# Reading a two-helix grip on a histidine kinase domain

## How the starting design sits

The target is the dimerisation/phosphoacceptor domain of a signal transduction histidine kinase from Bacteriovoracaceae. Domains of this family bring two kinase chains together and carry the histidine that accepts phosphate.

Target sequence: MLNSQNEKDLGTQVLVHDINSSLSALQGALEVIKDEWRSNPELVEKILPLTLEKINQLHLQLNNYRNFQHKFPLLKNR

The binder is an 81-residue minibinder built around two helices joined by a short turn.

Starting design: MSLIDFILGQLLGIRKSVAELKEAYRRDGKDPEVRRFIEFLDRFHEQLDDLIFLAIAIAIDIWRERRRKKKKKKKKKKKKK

The predicted pose of the binder on its target:
Amino acid sequence: MLNSQNEKDLGTQVLVHDINSSLSALQGALEVIKDEWRSNPELVEKILPLTLEKINQLHLQLNNYRNFQHKFPLLKNR
Amino acid sequence: MSLIDFILGQLLGIRKSVAELKEAYRRDGKDPEVRRFIEFLDRFHEQLDDLIFLAIAIAIDIWRERRRKKKKKKKKKKKKK
């Protein structure tokens, strides 16, 4: 029926789920940093670069989400 | 609430957590290692703001698409009459 709309909806769900997973990981890492930075700064030093890697991953995931929306914004009549 | 609105809310919450952490580090003073953490958190904060702006752009794209779909449905109803 509307296969392009169904593909957009399924692709959007996968991308949003991946983005939410990355957000949860970043939030968890920041909570560990908040709890440990006074008592265990060496652990925090190891975790901080991982949070930057996760932000870079989120940039890619959000750009993919935006590009996916642009790929299907012109749904032609069928 | 749209999924992008949820993502934006989560990013703003993370931004608040980073700001609170930066303030806590500043209270512990002039230790050079503490200053290195603050500098890292400043850089992280800037990259997080870039990500938030991207999420806002996506939210605007979705709102514009919904408006176009609403106009398209109105035109179809008029032509059927």

Structures and outcomes alike are computed, not measured: each binding label below rests on interface scores taken from predicted structures.

In the starting model, binder helix 1 runs along target residues V16 to R38. Its L3, I7, L11, I14, V18 and L21 form a greasy stripe, and near its end A24, Y25 and D28 meet target W37. D28 also forms a salt bridge with target R38.

Binder helix 2 mostly follows target residues E45 to R66. F37, F40, F44, L51, L54 and I58 supply most of its contact, while D61 pairs with target R66. One awkward spot is binder E33, which sits close to target E45 with the same negative charge.

This design is the first baseline. Each mutant below changes the current baseline, and a mutant predicted to bind better replaces it.

## The middle of helix 1 and the far half of helix 2

What happens with L21I+D61Q? Binder L21 rests against target I33 and W37, and binder D61 holds target R66 through a salt bridge.

Result: The mutant is predicted to impair binding severely, so the baseline stays. The model gives no dependable placement for the complex, and the new contacts cannot be read. Q61 has no charge to pair with R66, which may contribute, but such modest changes do not clearly explain so large a drop.

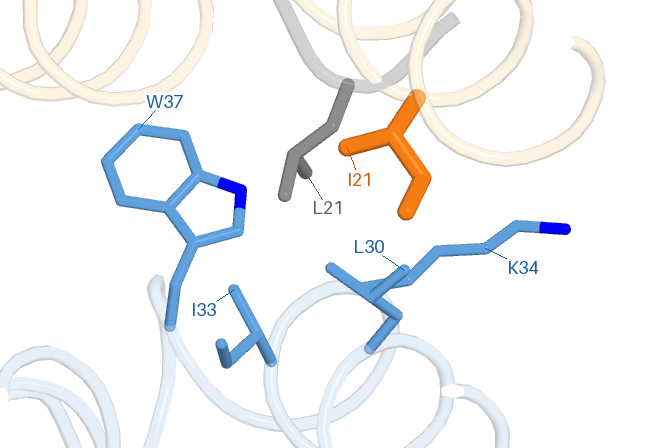
Close-up of L21I, with target residues L30, I33, K34 and W37; the old side chain is gray, the new one orange and the target blue. These views use one predicted model apiece and draw its polar contacts as dashes; some don't hold up in repeat predictions, and the text doesn't count them.

Does L54W+D61P fare any differently? Binder L54 touches target L62 and N63 from helix 2. D61, further along the same helix, is again the partner of target R66.

Result: Binding is predicted to be much worse, and the baseline is kept. Here too the modelled complex is too uncertain to show new contacts. Proline fits poorly inside a helix, so P61 probably disturbs helix 2 as well as removing a charge. The share owed to W54 is unknown.

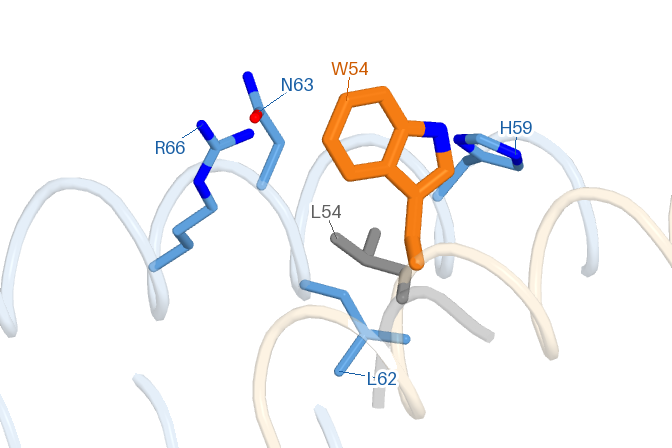
Close-up of L54W, with target residues H59, L62, N63 and R66.

How does the interface take L11F+L51K? In helix 1, binder L11 lies against target L23. In helix 2, binder L51 nestles among target L58, H59 and L62.

Result: This pair is predicted to be very harmful, and the baseline does not change. No reliable pose emerges. K51 puts a positive charge where a greasy side chain met two target leucines, a likely source of trouble, although L11F is not tested separately.

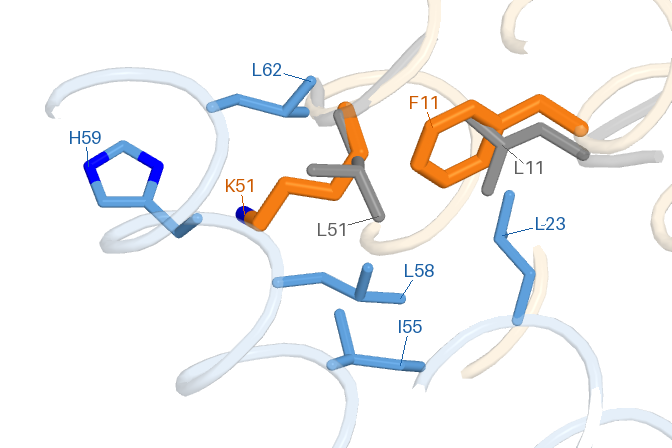
Close-up of L51K and L11F, with target residues L23, I55, L58, H59 and L62.

Can three helix 2 side chains be trimmed at once, as Q47A+D61A+I62T? The backbone of binder Q47 hydrogen-bonds to target H59, D61 pairs with target R66, and I62 only grazes target Y65.

Result: The mutant is predicted to bind worse, though the drop is smaller than the largest ones seen so far. The baseline stands. The new contacts are unresolved. A61 has neither the charge nor the length to hold R66 as D61 does, which may matter. The Q47 bond comes from the backbone, so losing that side chain need not remove it.

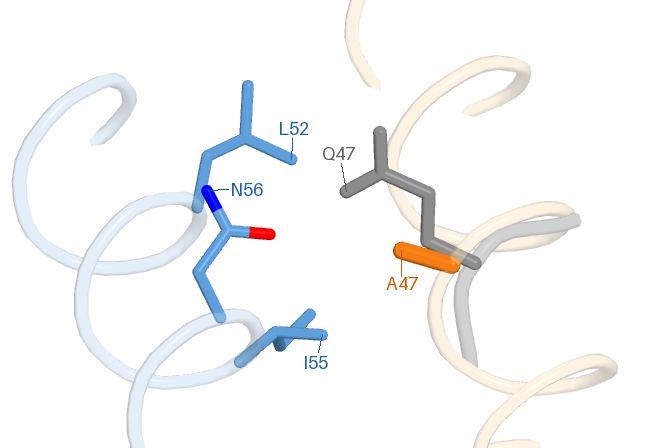
Close-up of Q47A, with target residues L52, I55 and N56.

## Along both helices, from target V16 to R66

Is I14L+F37Y+E65D a disturbance or a near-neutral swap? Binder I14 sits on target L26, Q27 and L30, F37 covers target E45 and L48, and E65 has no lasting target contact.

Result: The mutant is predicted to be harmless, with binding about the same, and the baseline is retained. L14 keeps all three of I14's contacts, as might be expected from a greasy side chain of equal size. Y37 keeps its neighbors and adds hydrogen bonds to E45 and to the backbone of target P41, while D65 now touches target L74. Elsewhere, A24 loses W37, but I4 reaches target Y65 and L21 reaches target K34.

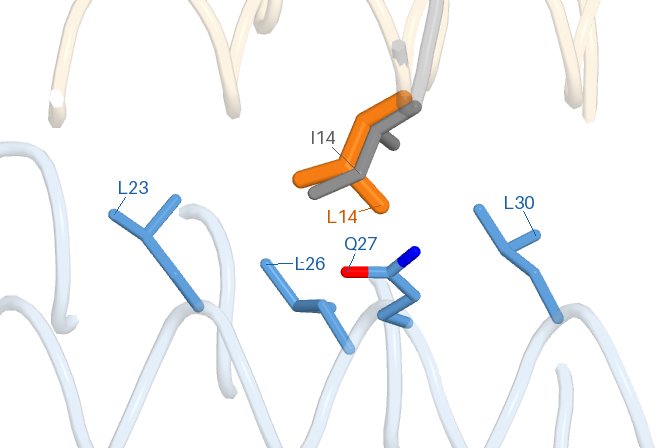
Close-up of I14L, with target residues L23, L26, Q27 and L30.

What do larger side chains do in L41R+A55Y? Both positions are in helix 2 and make only light contact: binder L41 with target L48, and binder A55 with target L62.

Result: Binding is predicted to be far worse, leaving the baseline as it was. The complex has no trustworthy pose. R41 brings a charge to the neighborhood of a greasy leucine, and Y55 adds much bulk where alanine left room. Either could be responsible.

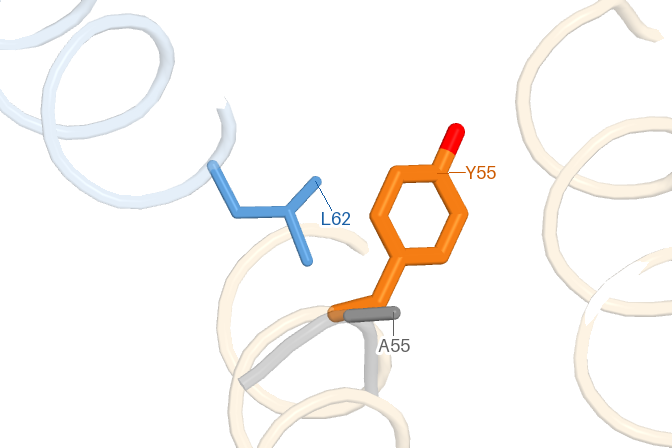
Close-up of A55Y, with target residue L62.

Does L48M+L51K hold together? Binder L48 lightly brushes target I55, and L51 fills its place beside target L58, H59 and L62.

Result: The mutant is predicted to impair binding badly, and the baseline remains. Its contacts cannot be read with confidence. K51 has now appeared with two different partners, and both mutants are predicted to do very poorly. This strengthens the suspicion against a charge here without isolating it.

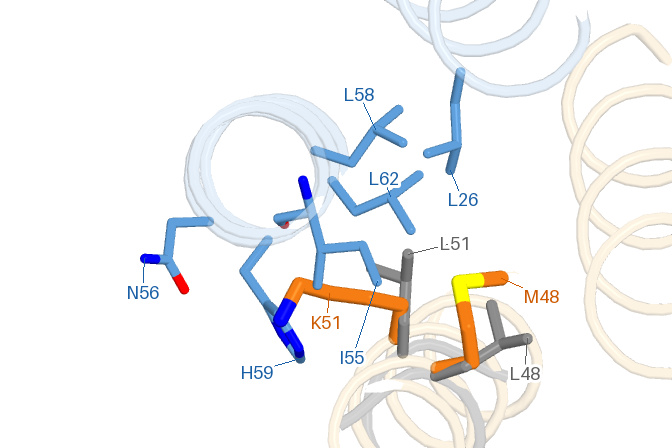
Close-up of L51K and L48M, laid onto the earlier design's pose, with target residues L26, I55, N56, L58, H59 and L62.

How about L21Y+F37Y+L51I? Binder L21 lies on target I33 and W37, F37 on target E45 and L48, and L51 on target L58, H59 and L62.

Result: A large loss is predicted, so the baseline holds. No settled pose is available. F37Y was tolerated in an earlier mutant, which makes it a less likely culprit. Y21 brings a polar hydroxyl to a mostly greasy site, a possible cost, but L51I could also contribute.

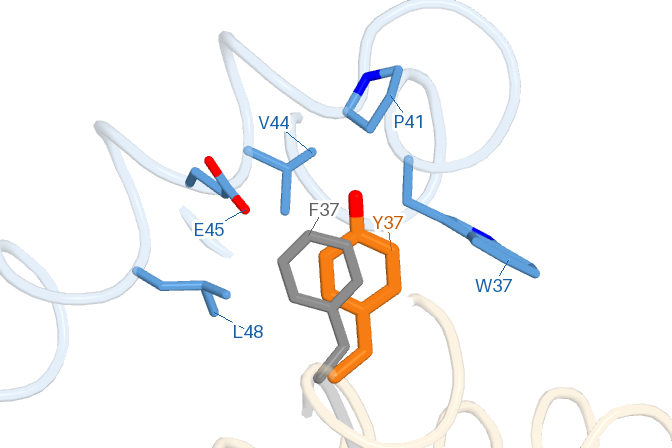
Close-up of F37Y, laid onto the earlier design's pose, with target residues W37, P41, V44, E45 and L48.

Can polar groups replace greasy ones in L3Q+I7T+I58E? Binder L3 meets target V16, and I7 meets target I19 and L23. On helix 2, I58 lies across target L62, Y65 and R66.

Result: The change is predicted to be strongly harmful, and the baseline survives. The model cannot place the partners reliably. All three mutations give up greasy surface for polarity or charge, which probably weakens this end of the interface. Their separate effects are not known.

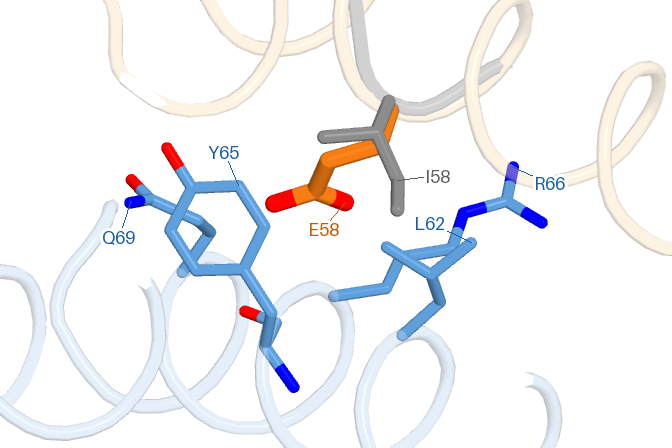
Close-up of I58E, laid onto the earlier design's pose, with target residues L62, Y65, R66 and Q69.

## Around target W37, P41 and E45

What follows from D28H+F40Y? At the end of helix 1, binder D28 touches target W37 and forms a salt bridge with target R38. In helix 2, binder F40 presses against target L48 and L52.

Result: The mutant is predicted to improve binding plainly and becomes the new baseline. H28 stays against W37 but gives up the salt bridge. Y40 keeps L48 and L52 and adds target P49, so retaining an aromatic ring may help here. The two mutations arrive together, and neither can claim the gain.

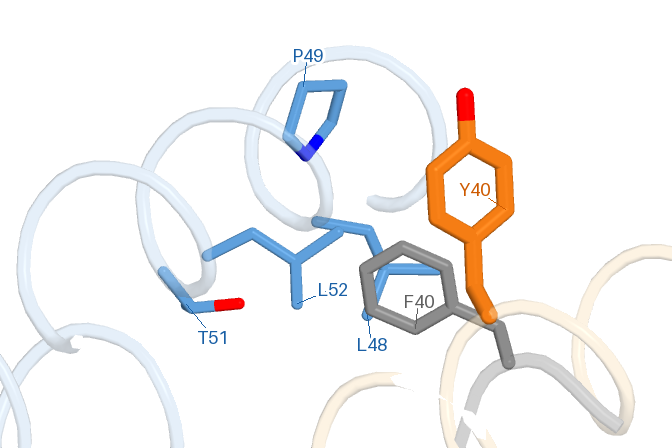
Close-up of F40Y, with target residues L48, P49, T51 and L52.

Now Y25L+E33H is made on that baseline: what changes? Binder Y25 rests on target W37. Binder E33, at the start of helix 2, only skims target P41, and in the starting model it was near the like-charged target E45.

Result: Binding is predicted to be far better, and the baseline moves to this mutant. L25 still covers W37. H33 settles against P41 and hydrogen-bonds to E45, so replacing a negative charge near E45 is a plausible benefit. H28 also gains a hydrogen bond to R38, while V34 and F37 both reach W37. The credit remains shared.

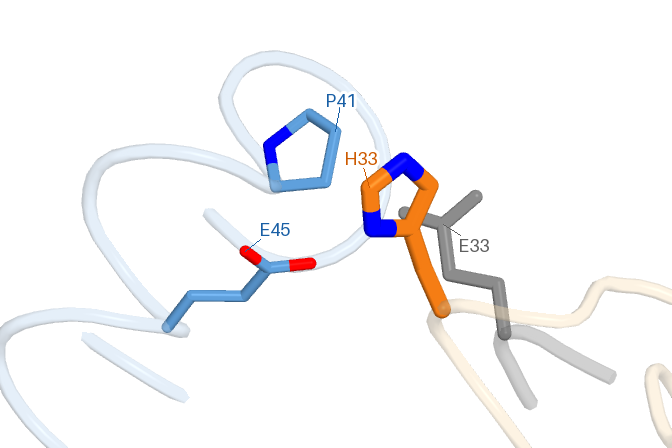
Close-up of E33H, with target residues P41 and E45.

Would Q10R+R36K alter the balance? In the current baseline, binder Q10 touches target L23 from helix 1, and binder R36 forms a salt bridge with target E45 from helix 2.

Result: No real change in binding is predicted, and the baseline is not replaced. R10 keeps L23 and gains hydrogen bonds to target N20, S24 and Q27, as well as to the backbone of N20. K36 hardly meets E45. New polar contacts at one site may offset the weakened pairing at the other. Nearby, I4 gains Y65 and I7 gains V16, while L3 loses Y65 and I7 loses L62.

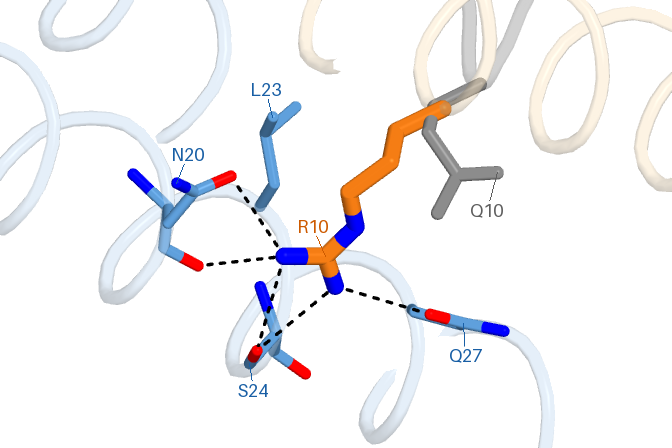
Close-up of Q10R, with target residues N20, L23, S24 and Q27.

Is a greasier surface useful in H28F+A55M? Binder H28 lies on target W37 and hydrogen-bonds to target R38, and binder A55 lightly touches target L62.

Result: The mutant is predicted to bind worse, and the baseline stays. F28 covers both W37 and R38, and M55 makes firmer contact with L62. Phenylalanine's side chain cannot hydrogen-bond to R38, which may account for some of the loss. L3 also loses Y65 and I7 loses L62, but the same losses accompany the harmless mutant just before, so they explain little.

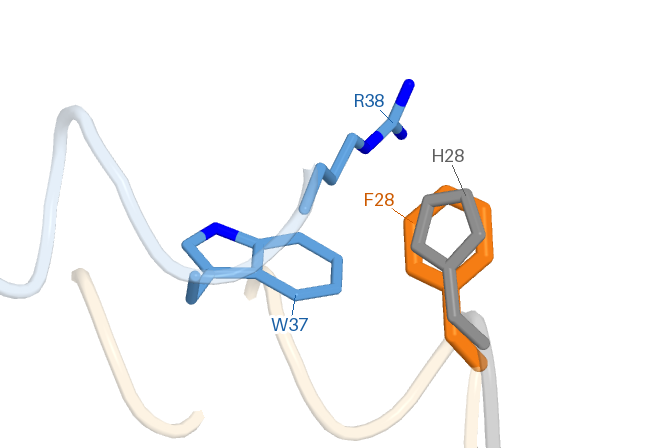
Close-up of H28F, with target residues W37 and R38.

## The outer face of helix 1 and the center of helix 2

How does L21F+D61M compare? Binder L21 now sits on target I33 and K34, and binder D61 keeps its salt bridge with target R66.

Result: The pair is predicted to be harmless, giving no reason to move the baseline. F21 holds I33 and K34 and adds W37. M61 swaps the salt bridge for contact with target R66, Q69 and H70, and this wider greasy contact may make up for the lost charge pair. S17 gains a hydrogen bond to K34 and I62 gains Y65, while Q47 and L51 lose I55.

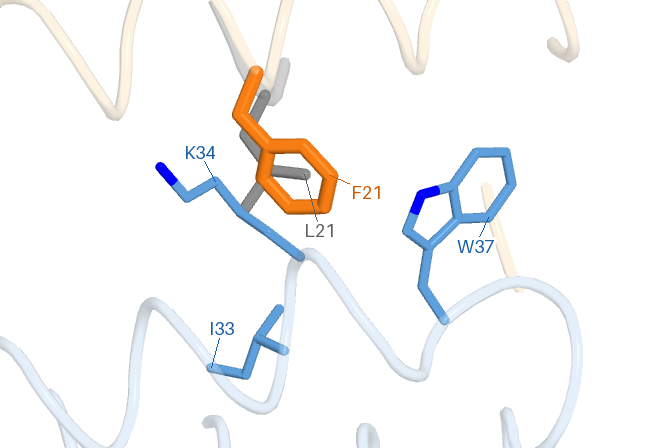
Close-up of L21F, with target residues I33, K34 and W37.

Does a much larger ring matter in L25W+D50S? Binder L25 covers target W37, while binder D50 makes only slight contact with target H59.

Result: Predicted binding stays about level, and so does the baseline. W25 spreads over target I33, W37 and L48, as its size allows, while S50 remains a slight neighbor of H59. V18 loses L30 and L41 loses L48, which may cancel what the tryptophan gains.

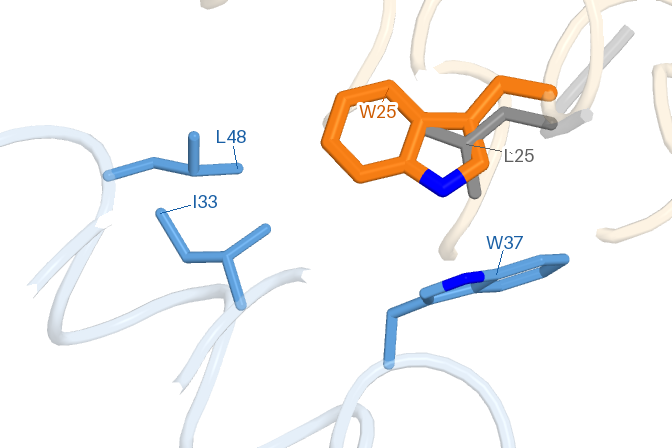
Close-up of L25W, with target residues I33, W37 and L48.

What does L41Y+F44W+D50L do to the center of helix 2? Binder L41 touches target L48. F44 is set among target L26, T51, L52 and I55, and D50 barely meets target H59.

Result: Binding is predicted to be much worse, and the baseline persists. Y41 loses steady contact, and L50 is still only a faint neighbor of H59. W44 gives up L26 but adds L30, I33 and L48, with a hydrogen bond to T51. Farther off, some contacts of L3, I7 and F37 disappear while I4, F6 and I7 find others. These contacts do not explain the size of the loss.

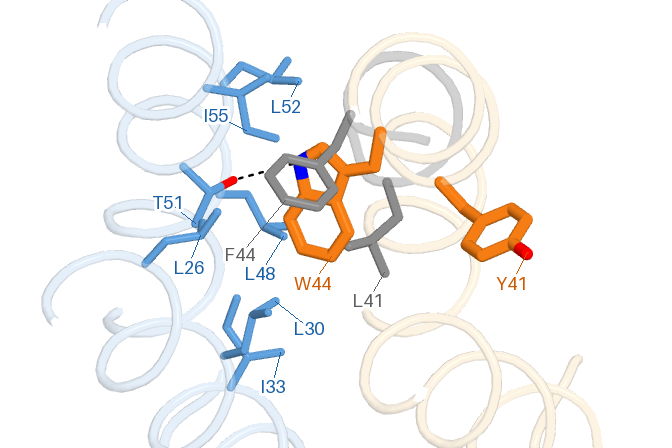
Close-up of F44W and L41Y, with target residues L26, L30, I33, L48, T51, L52 and I55.

Finally for helix 1, what comes of M1S+Q10R+S17F? Binder M1 and S17 have no steady target contact, and Q10 rests on target L23.

Result: The mutant is predicted to improve binding plainly, and it is carried forward as the baseline. S1 remains free of the target. R10 again bonds to N20, S24 and Q27 and to the N20 backbone, while keeping L23. F17 now covers target L30, E31 and K34, so added greasy surface may help. F6 gains N20, although L3 loses Y65, I7 loses L62 and I14 loses Q27. Q10R was neutral alongside R36K, and no mutant isolates it or S17F.

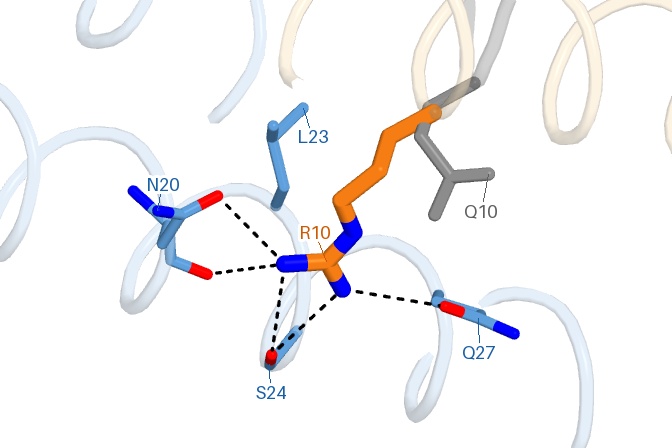
Close-up of Q10R, with target residues N20, L23, S24 and Q27.

## What this target wants from a binder

The last baseline is the best design overall, and its binding is predicted to be far better than the start's. It carries M1S, Q10R, S17F, Y25L, D28H, E33H and F40Y.

Final design: SSLIDFILGRLLGIRKFVAELKEALRRHGKDPHVRRFIEYLDRFHEQLDDLIFLAIAIAIDIWRERRRKKKKKKKKKKKKK

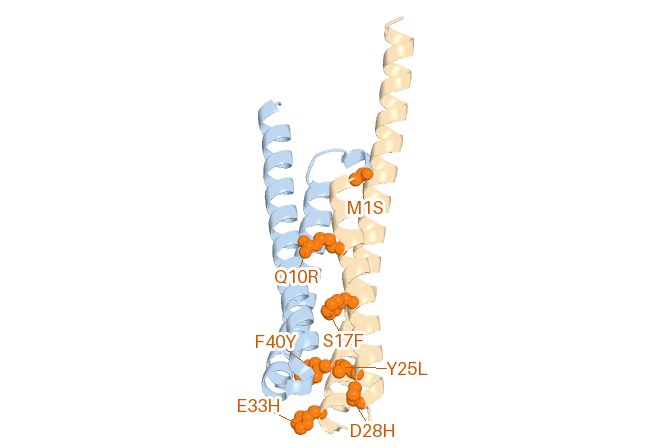
The whole final complex, with the target pale blue, the binder pale orange and the side chains that differ from the start shown as orange spheres.

The predictions favor two greasy stripes. On helix 1, L3, I7, L11, V18 and L25 meet target V16 to W37, with F17 adding cover over L30 and K34. On helix 2, F37, Y40, F44, L51, L54 and I58 follow target P41 to R66. Leucine in place of I14, tyrosine in place of F37 and tryptophan in place of L25 all appear in harmless mutants, so some greasy or aromatic variation seems acceptable.

Polar groups look most useful at the edges. R10 can reach N20, S24 and Q27, H28 sits by W37 near R38, and H33 can bond to E45. The predictions lean toward avoiding a negative charge at position 33, though that lesson comes from a paired change. D61 pairs with R66, yet methionine there is tolerated alongside L21F, so the salt bridge does not look essential in every setting.

The clearest warning concerns lysine at position 51, which appears in two severely weakened mutants, each with another mutation. Polar replacements at L3, I7 and I58, proline at D61, and arginine or tyrosine at L41 also appear only in strongly harmful combinations. They are best treated as risks, not as proven single causes.